Engineer: The target is the antirestriction protein ArdA: MTLLFYAQPYDISAVGFYFETIEEYDKKASGLKNRSGDKVEEFEIQFIDGEDIDTAFAAAWGLSQCNIAAFIEAALEWEDDHKTRYVLAVGECGYDHEQVAIDPDRVDIDIYHLDSMKELAEQFVDEGLFGDIPERLQFYLDYDAIARDLAVDYSETEIAGQRLIYRCA

The starting design is a 71-residue minibinder: SSEAEKIVKDYEEALKESEKEFGFNRKATRPVYEEFMAKVEEQFAGEPEEVIENVKDQIREVTHQYYLKNN

Structure prediction before any mutation:
């Protein structure tokens, strides 16, 4: 089991509970009462632990009582690549949850698995994005200058221990 | 009770040993957590589900406090 959550009641006289699955949440939430014996129905949902990608995924998702079931389902079903795209789109690029969750593959974000902007510059030169440059002349290119220009539009980040370079559409 | 106190103390010690070897490292902590969840299931097999869940929640509380202290 890779996910751990805590449900914190807004009622300060009620004691919260841990859960790892939606079934466990439903069971513990349905029986909760405050000090006076009144039913407690409203909780803040806190992410406690999980895989590094799911930590980032939860942060971008913005956990709440109303969306925790959908989050747990997505965390268990989505591939890491789709979670990464969601984190960048929603968490960094300002996309709405609904825009991305319907189809993460339609999100127009450029993502490169590279360690530095200089490596991106090298890749763009090699791919011909600056035109055909003879290999012997590539020796003289100022890749640091190219990297500084790319940094105007591209950003470096790290998600789940993986270095990424991305550009929001 | 005394069995629950022991397994929770053993978990706390396992976290300290993991930290000595790997530093604060959630990837190193999670296998220890899963190991102890399995130990609780085995050691408290035959107890009511509520007892097992209570011991698991004590492990979860230790884990939660460990992460708060190191954040």
């Amino acid at each position: 089991m890779t996910l751990l959550f805590y449900a914190q009641p807004y009622d300060i006289s009620a004691v919260g509970f841990y859960f790892e699955t939606i079934e466990e949440y439903d069971k513990k939430a349905s029986g909760l009462k405050n000090r006076s014996g009144d039913k407690v129905e409203e909780f803040e949902i806190q992410f406690i632990d999980g895989e590094d990608i799911d930590t980032a995924f939860a942060a971008a998702w913005g956990l709440s009582q109303c969306n925790i079931a959908a989050f747990i389902e997505a965390a268990l079903e989505w591939e890491d690549d789709h979670k990464t795209r969601y984190v960048l789109a929603v968490g960094e690029c300002g996309y709405d949850h609904e825009q991305v969750a319907i189809d993460p593959d339609r999100v127009d974000i450029d993502i490169y698995h590279l360690d530095s902007m200089k490596e991106l510059a090298e890749q763009f030169v090699d791919e011909g994005l600056f035109g055909d440059i003879p290999e012997r002349l590539q020796f003289y290119l100022d890749y640091d200058a190219i990297a500084r220009d790319l940094a105007v539009d591209y950003s470096e980040t790290e998600i789940a221990g993986q270095r990424l370079i991305y550009r929001c559409a | 009770s005394s069995e629950a106190e022991k397994i929770v103390k053993d978990y706390e010690e396992a976290l300290k040993e993991s930290e000595k070897e790997f530093g604060f490292n959630r990837k190193a902590t999670r296998p220890v957590y899963e190991e102890f969840m399995a130990k609780v299931e085995e050691q408290f097999a035959g107890e009511p589900e509520e007892v097992i869940e209570n011991v698991k929640d004590q492990i979860r509380e230790v884990t939660h406090q460990y992460y708060l202290k190191n954040n």

Where does it sit?

Analyst: Its second and third helices cover the target's strand residues Leu4, Tyr18 and Ile48. Around them, the target presents an acidic stretch at Asp49, Glu51 and Asp52, its N-terminal Met1 and Thr2, and a mixed patch of Glu20, Glu24, Lys27 and Lys28. All structures and binding outcomes here are predicted, not measured.

Engineer: The first candidate puts asparagine in place of Arg30 and serine in place of Tyr67 on the binder. What happens?

Analyst: Arg30, on helix 2, forms salt bridges with target Asp49 and Glu51 and a hydrogen bond to the target's Gly50 backbone. Tyr67, on helix 3, rests against target Asp49 and hydrogen-bonds to it. The candidate ranks better than the start and becomes the baseline, the design that further mutations build on. Asn30 hydrogen-bonds to the backbone and side chain of target Thr2, while Ser67 keeps the tyrosine's contacts. The new polar pairing may help, but neither mutation is isolated.

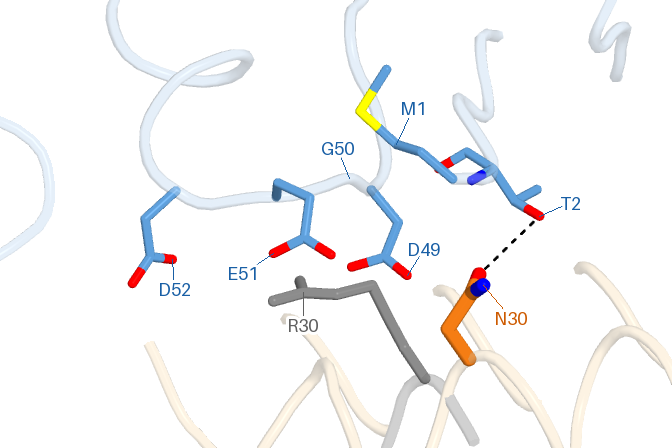
Asparagine (orange) in place of Arg30 (gray), with target residues including Thr2, Asp49 and Glu51 in blue. The close-ups each come from a single predicted structure, whose polar contacts are dashed; the description keeps to bonds found in a majority of the models.

Engineer: What about valine in place of Asn30?

Analyst: That replaces the amide bonded to target Thr2. The candidate ranks far worse, with no reliable placement on the target. Valine's side chain cannot hydrogen-bond and its branching suits helices poorly, and either could contribute.

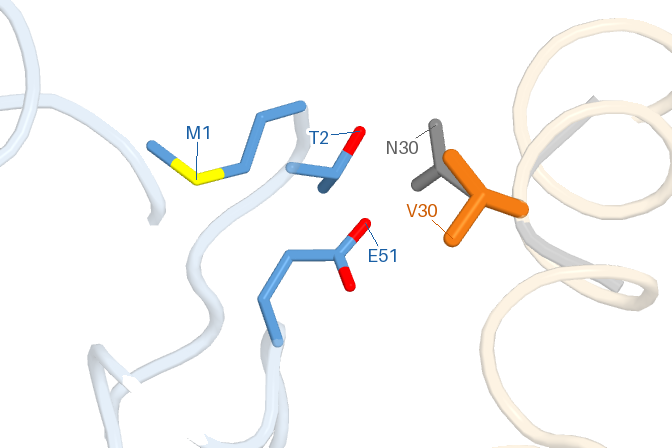
Valine in place of Asn30, overlaid on the baseline pose near target Met1, Thr2 and Glu51.

Engineer: And methionine in place of Arg26, with aspartate in place of Glu34?

Analyst: Both are on helix 2. Arg26 lies along target residues 49 to 51, forming a salt bridge with Asp49 and a hydrogen bond to the Gly50 backbone. Binder Glu34 hydrogen-bonds to target Thr2. The pair is predicted to be very harmful, and no convincing complex emerges. Losing a positive charge beside an acidic stretch is a plausible cause, as is aspartate's shorter reach.

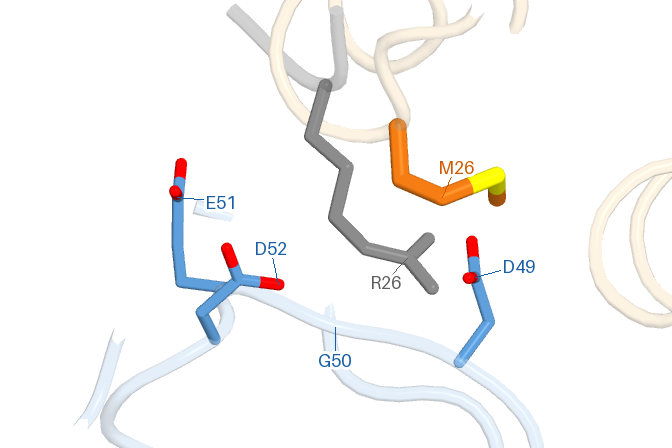
Methionine in place of Arg26, overlaid on the baseline pose beside target Asp49 through Asp52.

Engineer: On helix 3, how about aspartate in place of Glu53 and phenylalanine in place of Arg60?

Analyst: Glu53 pairs with target Lys28 but sits near the target's like-charged Glu24. Arg60 lies across target Leu4 and Tyr18 and forms salt bridges with target Glu20 and Glu24. This candidate underperforms in silico. Asp53 pairs with target Lys27 instead, and Phe60 keeps the packing without the salt bridges. Their loss probably costs something, though the two mutations cannot be separated.

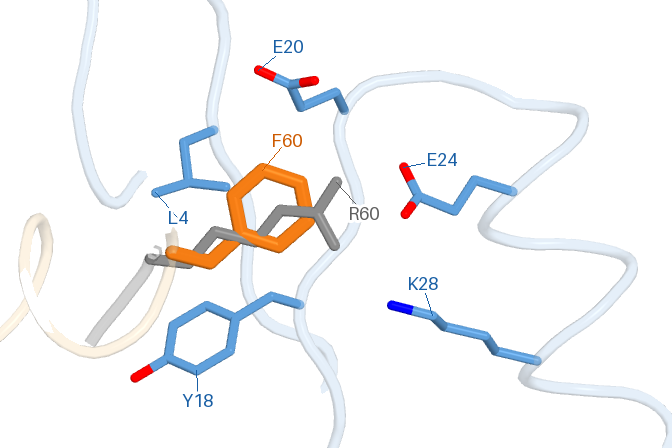
Phenylalanine in place of Arg60, with target Leu4, Tyr18, Glu20 and Glu24.

Engineer: What of histidine in place of Glu53 and methionine in place of Asp57?

Analyst: Both acids pair with target Lys28, and Asp57, also on helix 3, touches target Tyr18. The candidate is expected to be a much weaker binder, and its position is uncertain. Removing both partners of that lysine at once may be the reason.

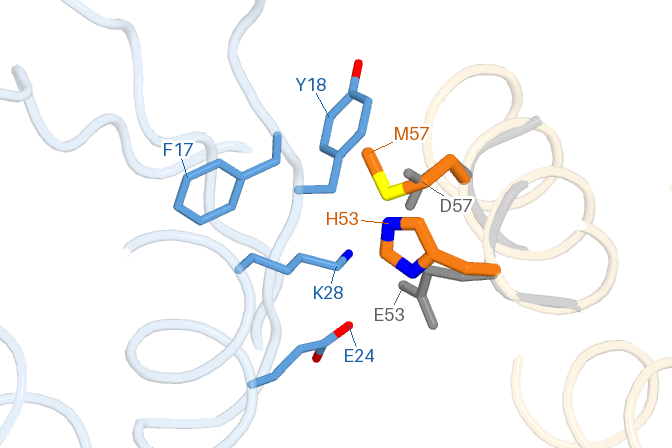
Histidine in place of Glu53 and methionine in place of Asp57, overlaid on the baseline pose near target Tyr18, Glu24 and Lys28.

Engineer: And glutamine in place of Met37?

Analyst: Met37, on helix 2, has no consistent contact with the target. The mutation is predicted to be helpful and joins the baseline. Gln37 makes no lasting contact either, so the interface does not explain the gain.

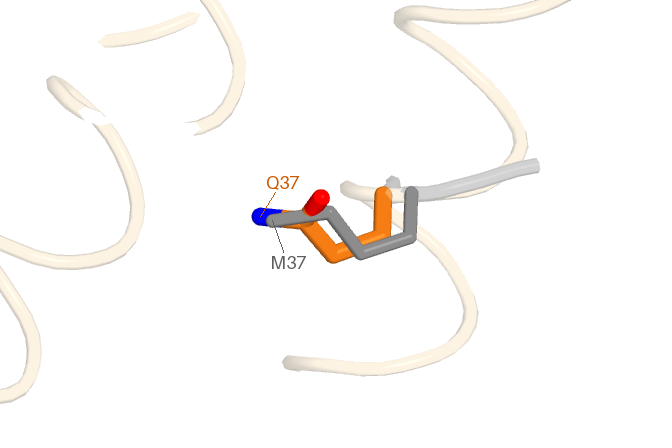
Glutamine in place of Met37, with no target residue near enough to draw.

Engineer: How about isoleucine in place of Glu53 and tyrosine in place of Ser67?

Analyst: Glu53 still sits between attraction to target Lys28 and repulsion from target Glu24, while Ser67 hydrogen-bonds to target Asp49. The candidate outperforms the baseline in silico, and both mutations carry forward. Ile53 only grazes the lysine, and the restored Tyr67 adds packing to the hydrogen bond. Binder Arg26, Asn30 and Tyr33 also settle against target Asp52, Thr2 and Leu4, respectively. Less repulsion or fuller packing could account for the gain, but neither mutation can take sole credit.

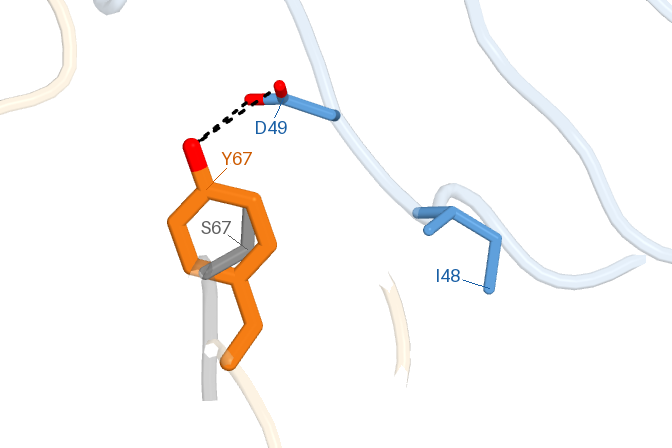
Tyrosine in place of Ser67, with target Ile48 and Asp49.

Engineer: What happens with arginine in place of Asn30 and tyrosine in place of His64?

Analyst: Asn30 now rests on target Thr2. His64, on helix 3, contacts target Tyr18 and Ile48 and hydrogen-bonds to the former. The candidate ranks far worse. Arg30 regains its original salt bridges, while Tyr64 keeps the packing but loses the hydrogen bond. Binder Tyr33 and Thr63 also lose contact with target Leu4. The larger side chains may disturb the fit more than the salt bridges can repay.

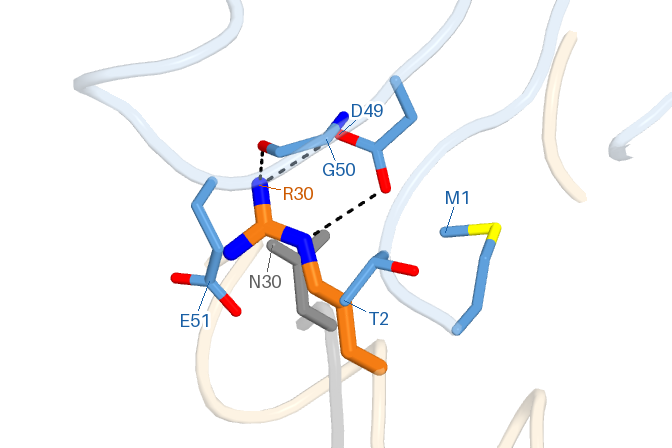
Arginine in place of Asn30, with target Thr2, Asp49, Gly50 and Glu51.

Engineer: And phenylalanine in place of Tyr33, with tyrosine in place of Arg60?

Analyst: Tyr33, on helix 2, covers target Thr2, Leu4 and Glu20 and hydrogen-bonds to that glutamate. Arg60 bridges to the same glutamate and to target Glu24. The candidate underperforms badly in silico. The binder shifts, bringing both new rings against target Met1. Tyr60 hydrogen-bonds to target Glu20, but the salt bridges are gone, as are the binder's contacts with target Thr2. The original polar groups may together hold the binder in register.

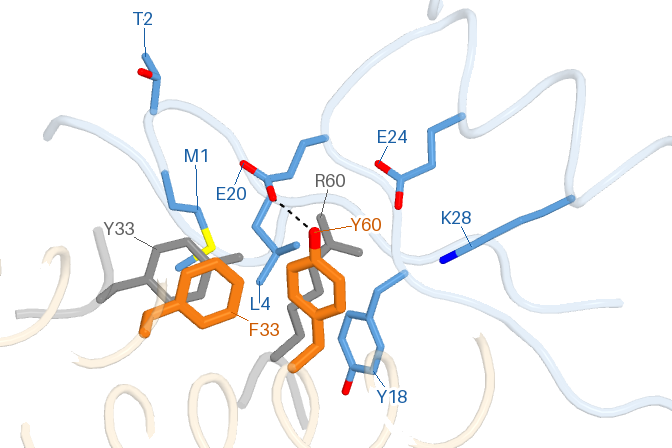
Tyrosine in place of Arg60 and phenylalanine in place of Tyr33, with target Met1, Leu4, Tyr18 and Glu20.

Engineer: What about arginine in place of Ile53?

Analyst: Ile53 makes only glancing contact with target Lys28. This mutation is predicted to be very harmful. Arg53 lies against that lysine and brings its positive charge near target Lys27, so repulsion is the likely cause. Distant contacts also drop out, including the hydrogen bond from binder Tyr67 to target Asp49.

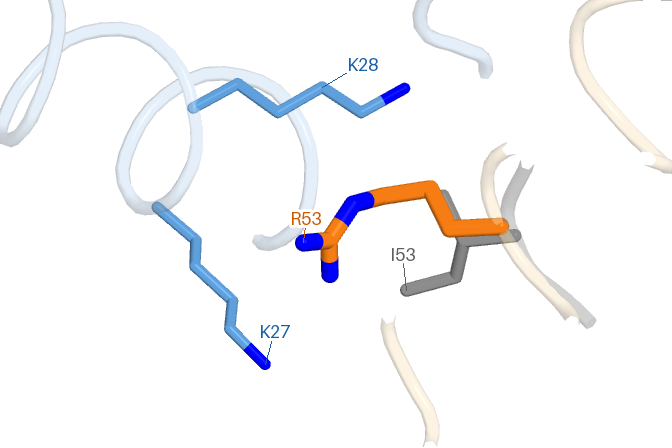
Arginine in place of Ile53, with target Lys27 and Lys28.

Engineer: And glycine in place of Arg60?

Analyst: The arginine spans target Leu4 and Tyr18 and pairs with both nearby glutamates. With glycine, the candidate is expected to be a far weaker binder and has no dependable pose. It presumably suffers from losing packing and charge together, and glycine may also loosen the helix.

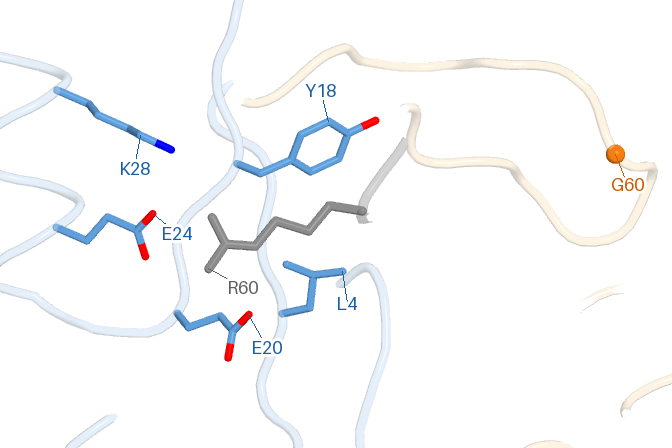
Glycine in place of Arg60, overlaid on the baseline pose near target Leu4, Tyr18, Glu20 and Glu24.

Engineer: How does leucine in place of Arg26 fare?

Analyst: In this baseline, Arg26 forms a salt bridge with target Asp49 and leans on target Asp52. The candidate ranks much worse. Leu26 hardly reaches either aspartate, and binder Asn30 and Thr63 lose packing too. As a lone mutation, it suggests that this acidic stretch favors a long, positive side chain.

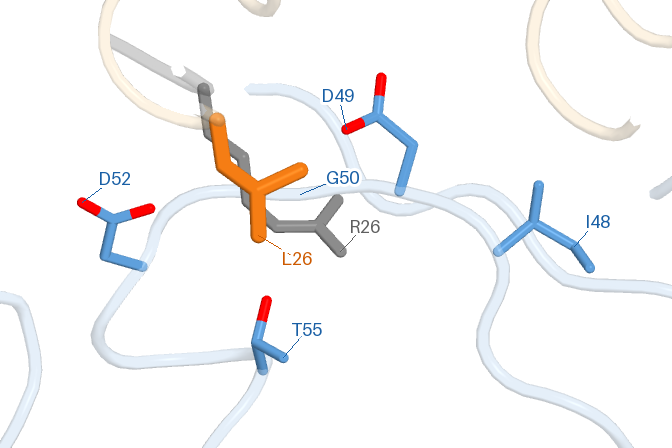
Leucine in place of Arg26, with target residues including Asp49 and Asp52.

Engineer: What of isoleucine in place of Arg60 and leucine in place of Thr63?

Analyst: Thr63 touches target Leu4 and Asp49, one helical turn from binder Arg60 and its glutamate partners. Together the mutations are predicted to be strongly harmful, leaving no trustworthy complex. Isoleucine cannot replace the salt bridges, and leucine might crowd the interface, but their shares are unknown.

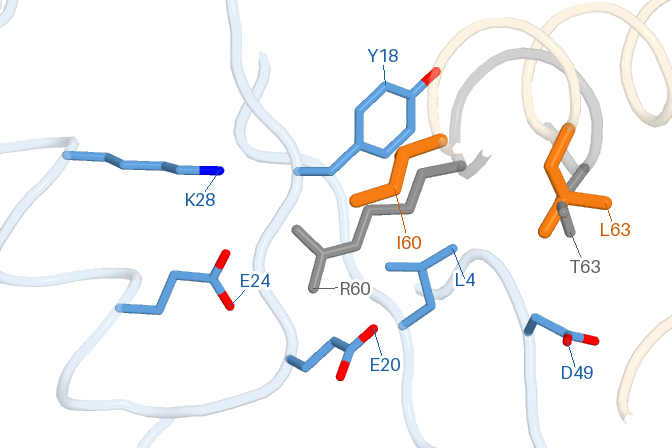
Isoleucine in place of Arg60 and leucine in place of Thr63, with target Leu4, Tyr18, Glu20 and Asp49.

Engineer: And histidine in place of Asn30, with glutamine in place of Asp57?

Analyst: Asn30 contacts target Thr2, while Asp57 pairs with target Lys28 close to target Glu24. The candidate underperforms by a wide margin in silico, and its docking is unresolved. The ring may fit poorly by the target's N-terminus, or the lost salt bridge may matter.

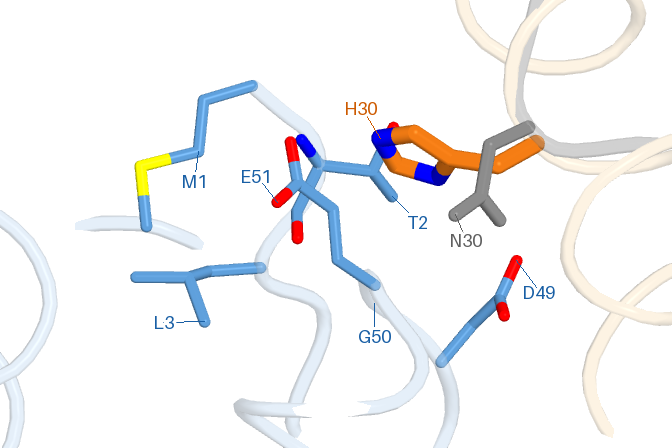
Histidine in place of Asn30, overlaid on the baseline pose near target Met1, Thr2 and Glu51.

Engineer: How about tyrosine in place of Arg60 and valine in place of Glu61?

Analyst: These helix 3 neighbors both lie against target Tyr18, and Glu61 also hydrogen-bonds to it. The candidate ranks far worse, without a clear binding mode. Giving up that bond along with the arginine's salt bridges may leave too little polar anchoring.

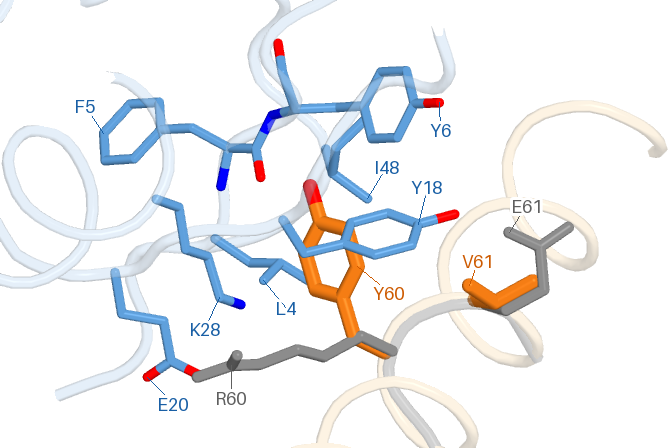
Tyrosine in place of Arg60 and valine in place of Glu61, overlaid on the baseline pose near target Leu4, Tyr18 and Glu20.

Engineer: And tyrosine in place of Arg60 by itself?

Analyst: The arginine's packing and its salt bridges to target Glu20 and Glu24 are again at stake. The candidate is expected to be a much weaker binder. Tyr60 covers target Leu4 and Tyr18 and hydrogen-bonds to both glutamates, yet binder Arg26, Asn30 and Tyr33 each lose some packing. A neutral hydroxyl appears to be a poor substitute for a positive charge here.

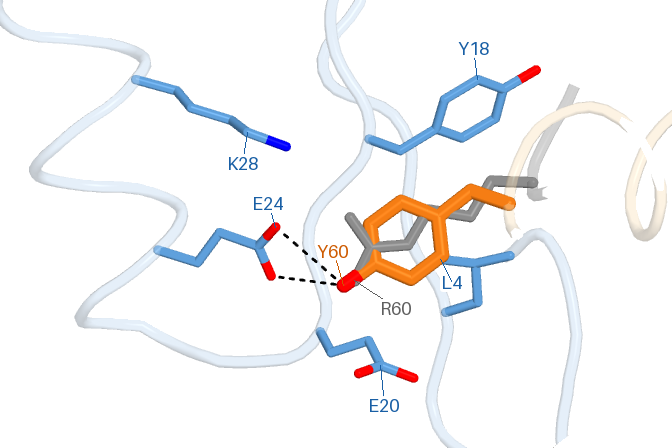
Tyrosine in place of Arg60, with target Leu4, Tyr18, Glu20 and Glu24.

Engineer: Which design is best overall?

Analyst: The one with asparagine in place of Arg30, glutamine in place of Met37 and isoleucine in place of Glu53, with position 67 back at tyrosine. It ranks far better than the start, and its interface is predicted with confidence. Its sequence is: SSEAEKIVKDYEEALKESEKEFGFNRKATNPVYEEFQAKVEEQFAGEPEEVIINVKDQIREVTHQYYLKNN

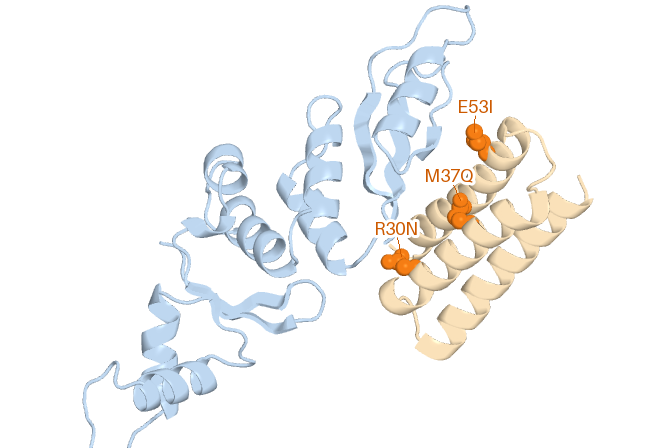
The final complex, with the target pale blue, the binder pale orange and side chains that differ from the start as orange spheres.

Engineer: So what does this target want from a binder?

Analyst: The predictions most clearly favor arginine at binder positions 26 and 60. The former reaches target Asp49, and the latter combines packing over target Leu4 and Tyr18 with salt bridges to target Glu20 and Glu24. They also favor a small polar asparagine at 30, beside target Thr2, and glutamine at 37 for no evident reason.

The modelled interface further draws on binder Tyr33, Glu34, Glu61, His64 and Tyr67, which both pack and hydrogen-bond, on Thr63 for packing, and on binder Glu49 and Asp57 opposite the target's lysines. No candidate isolates their individual worth.

The predictions argue against neutral replacements for either arginine, valine at 30, and positive charge at 53, where isoleucine is accommodated beside target Lys28.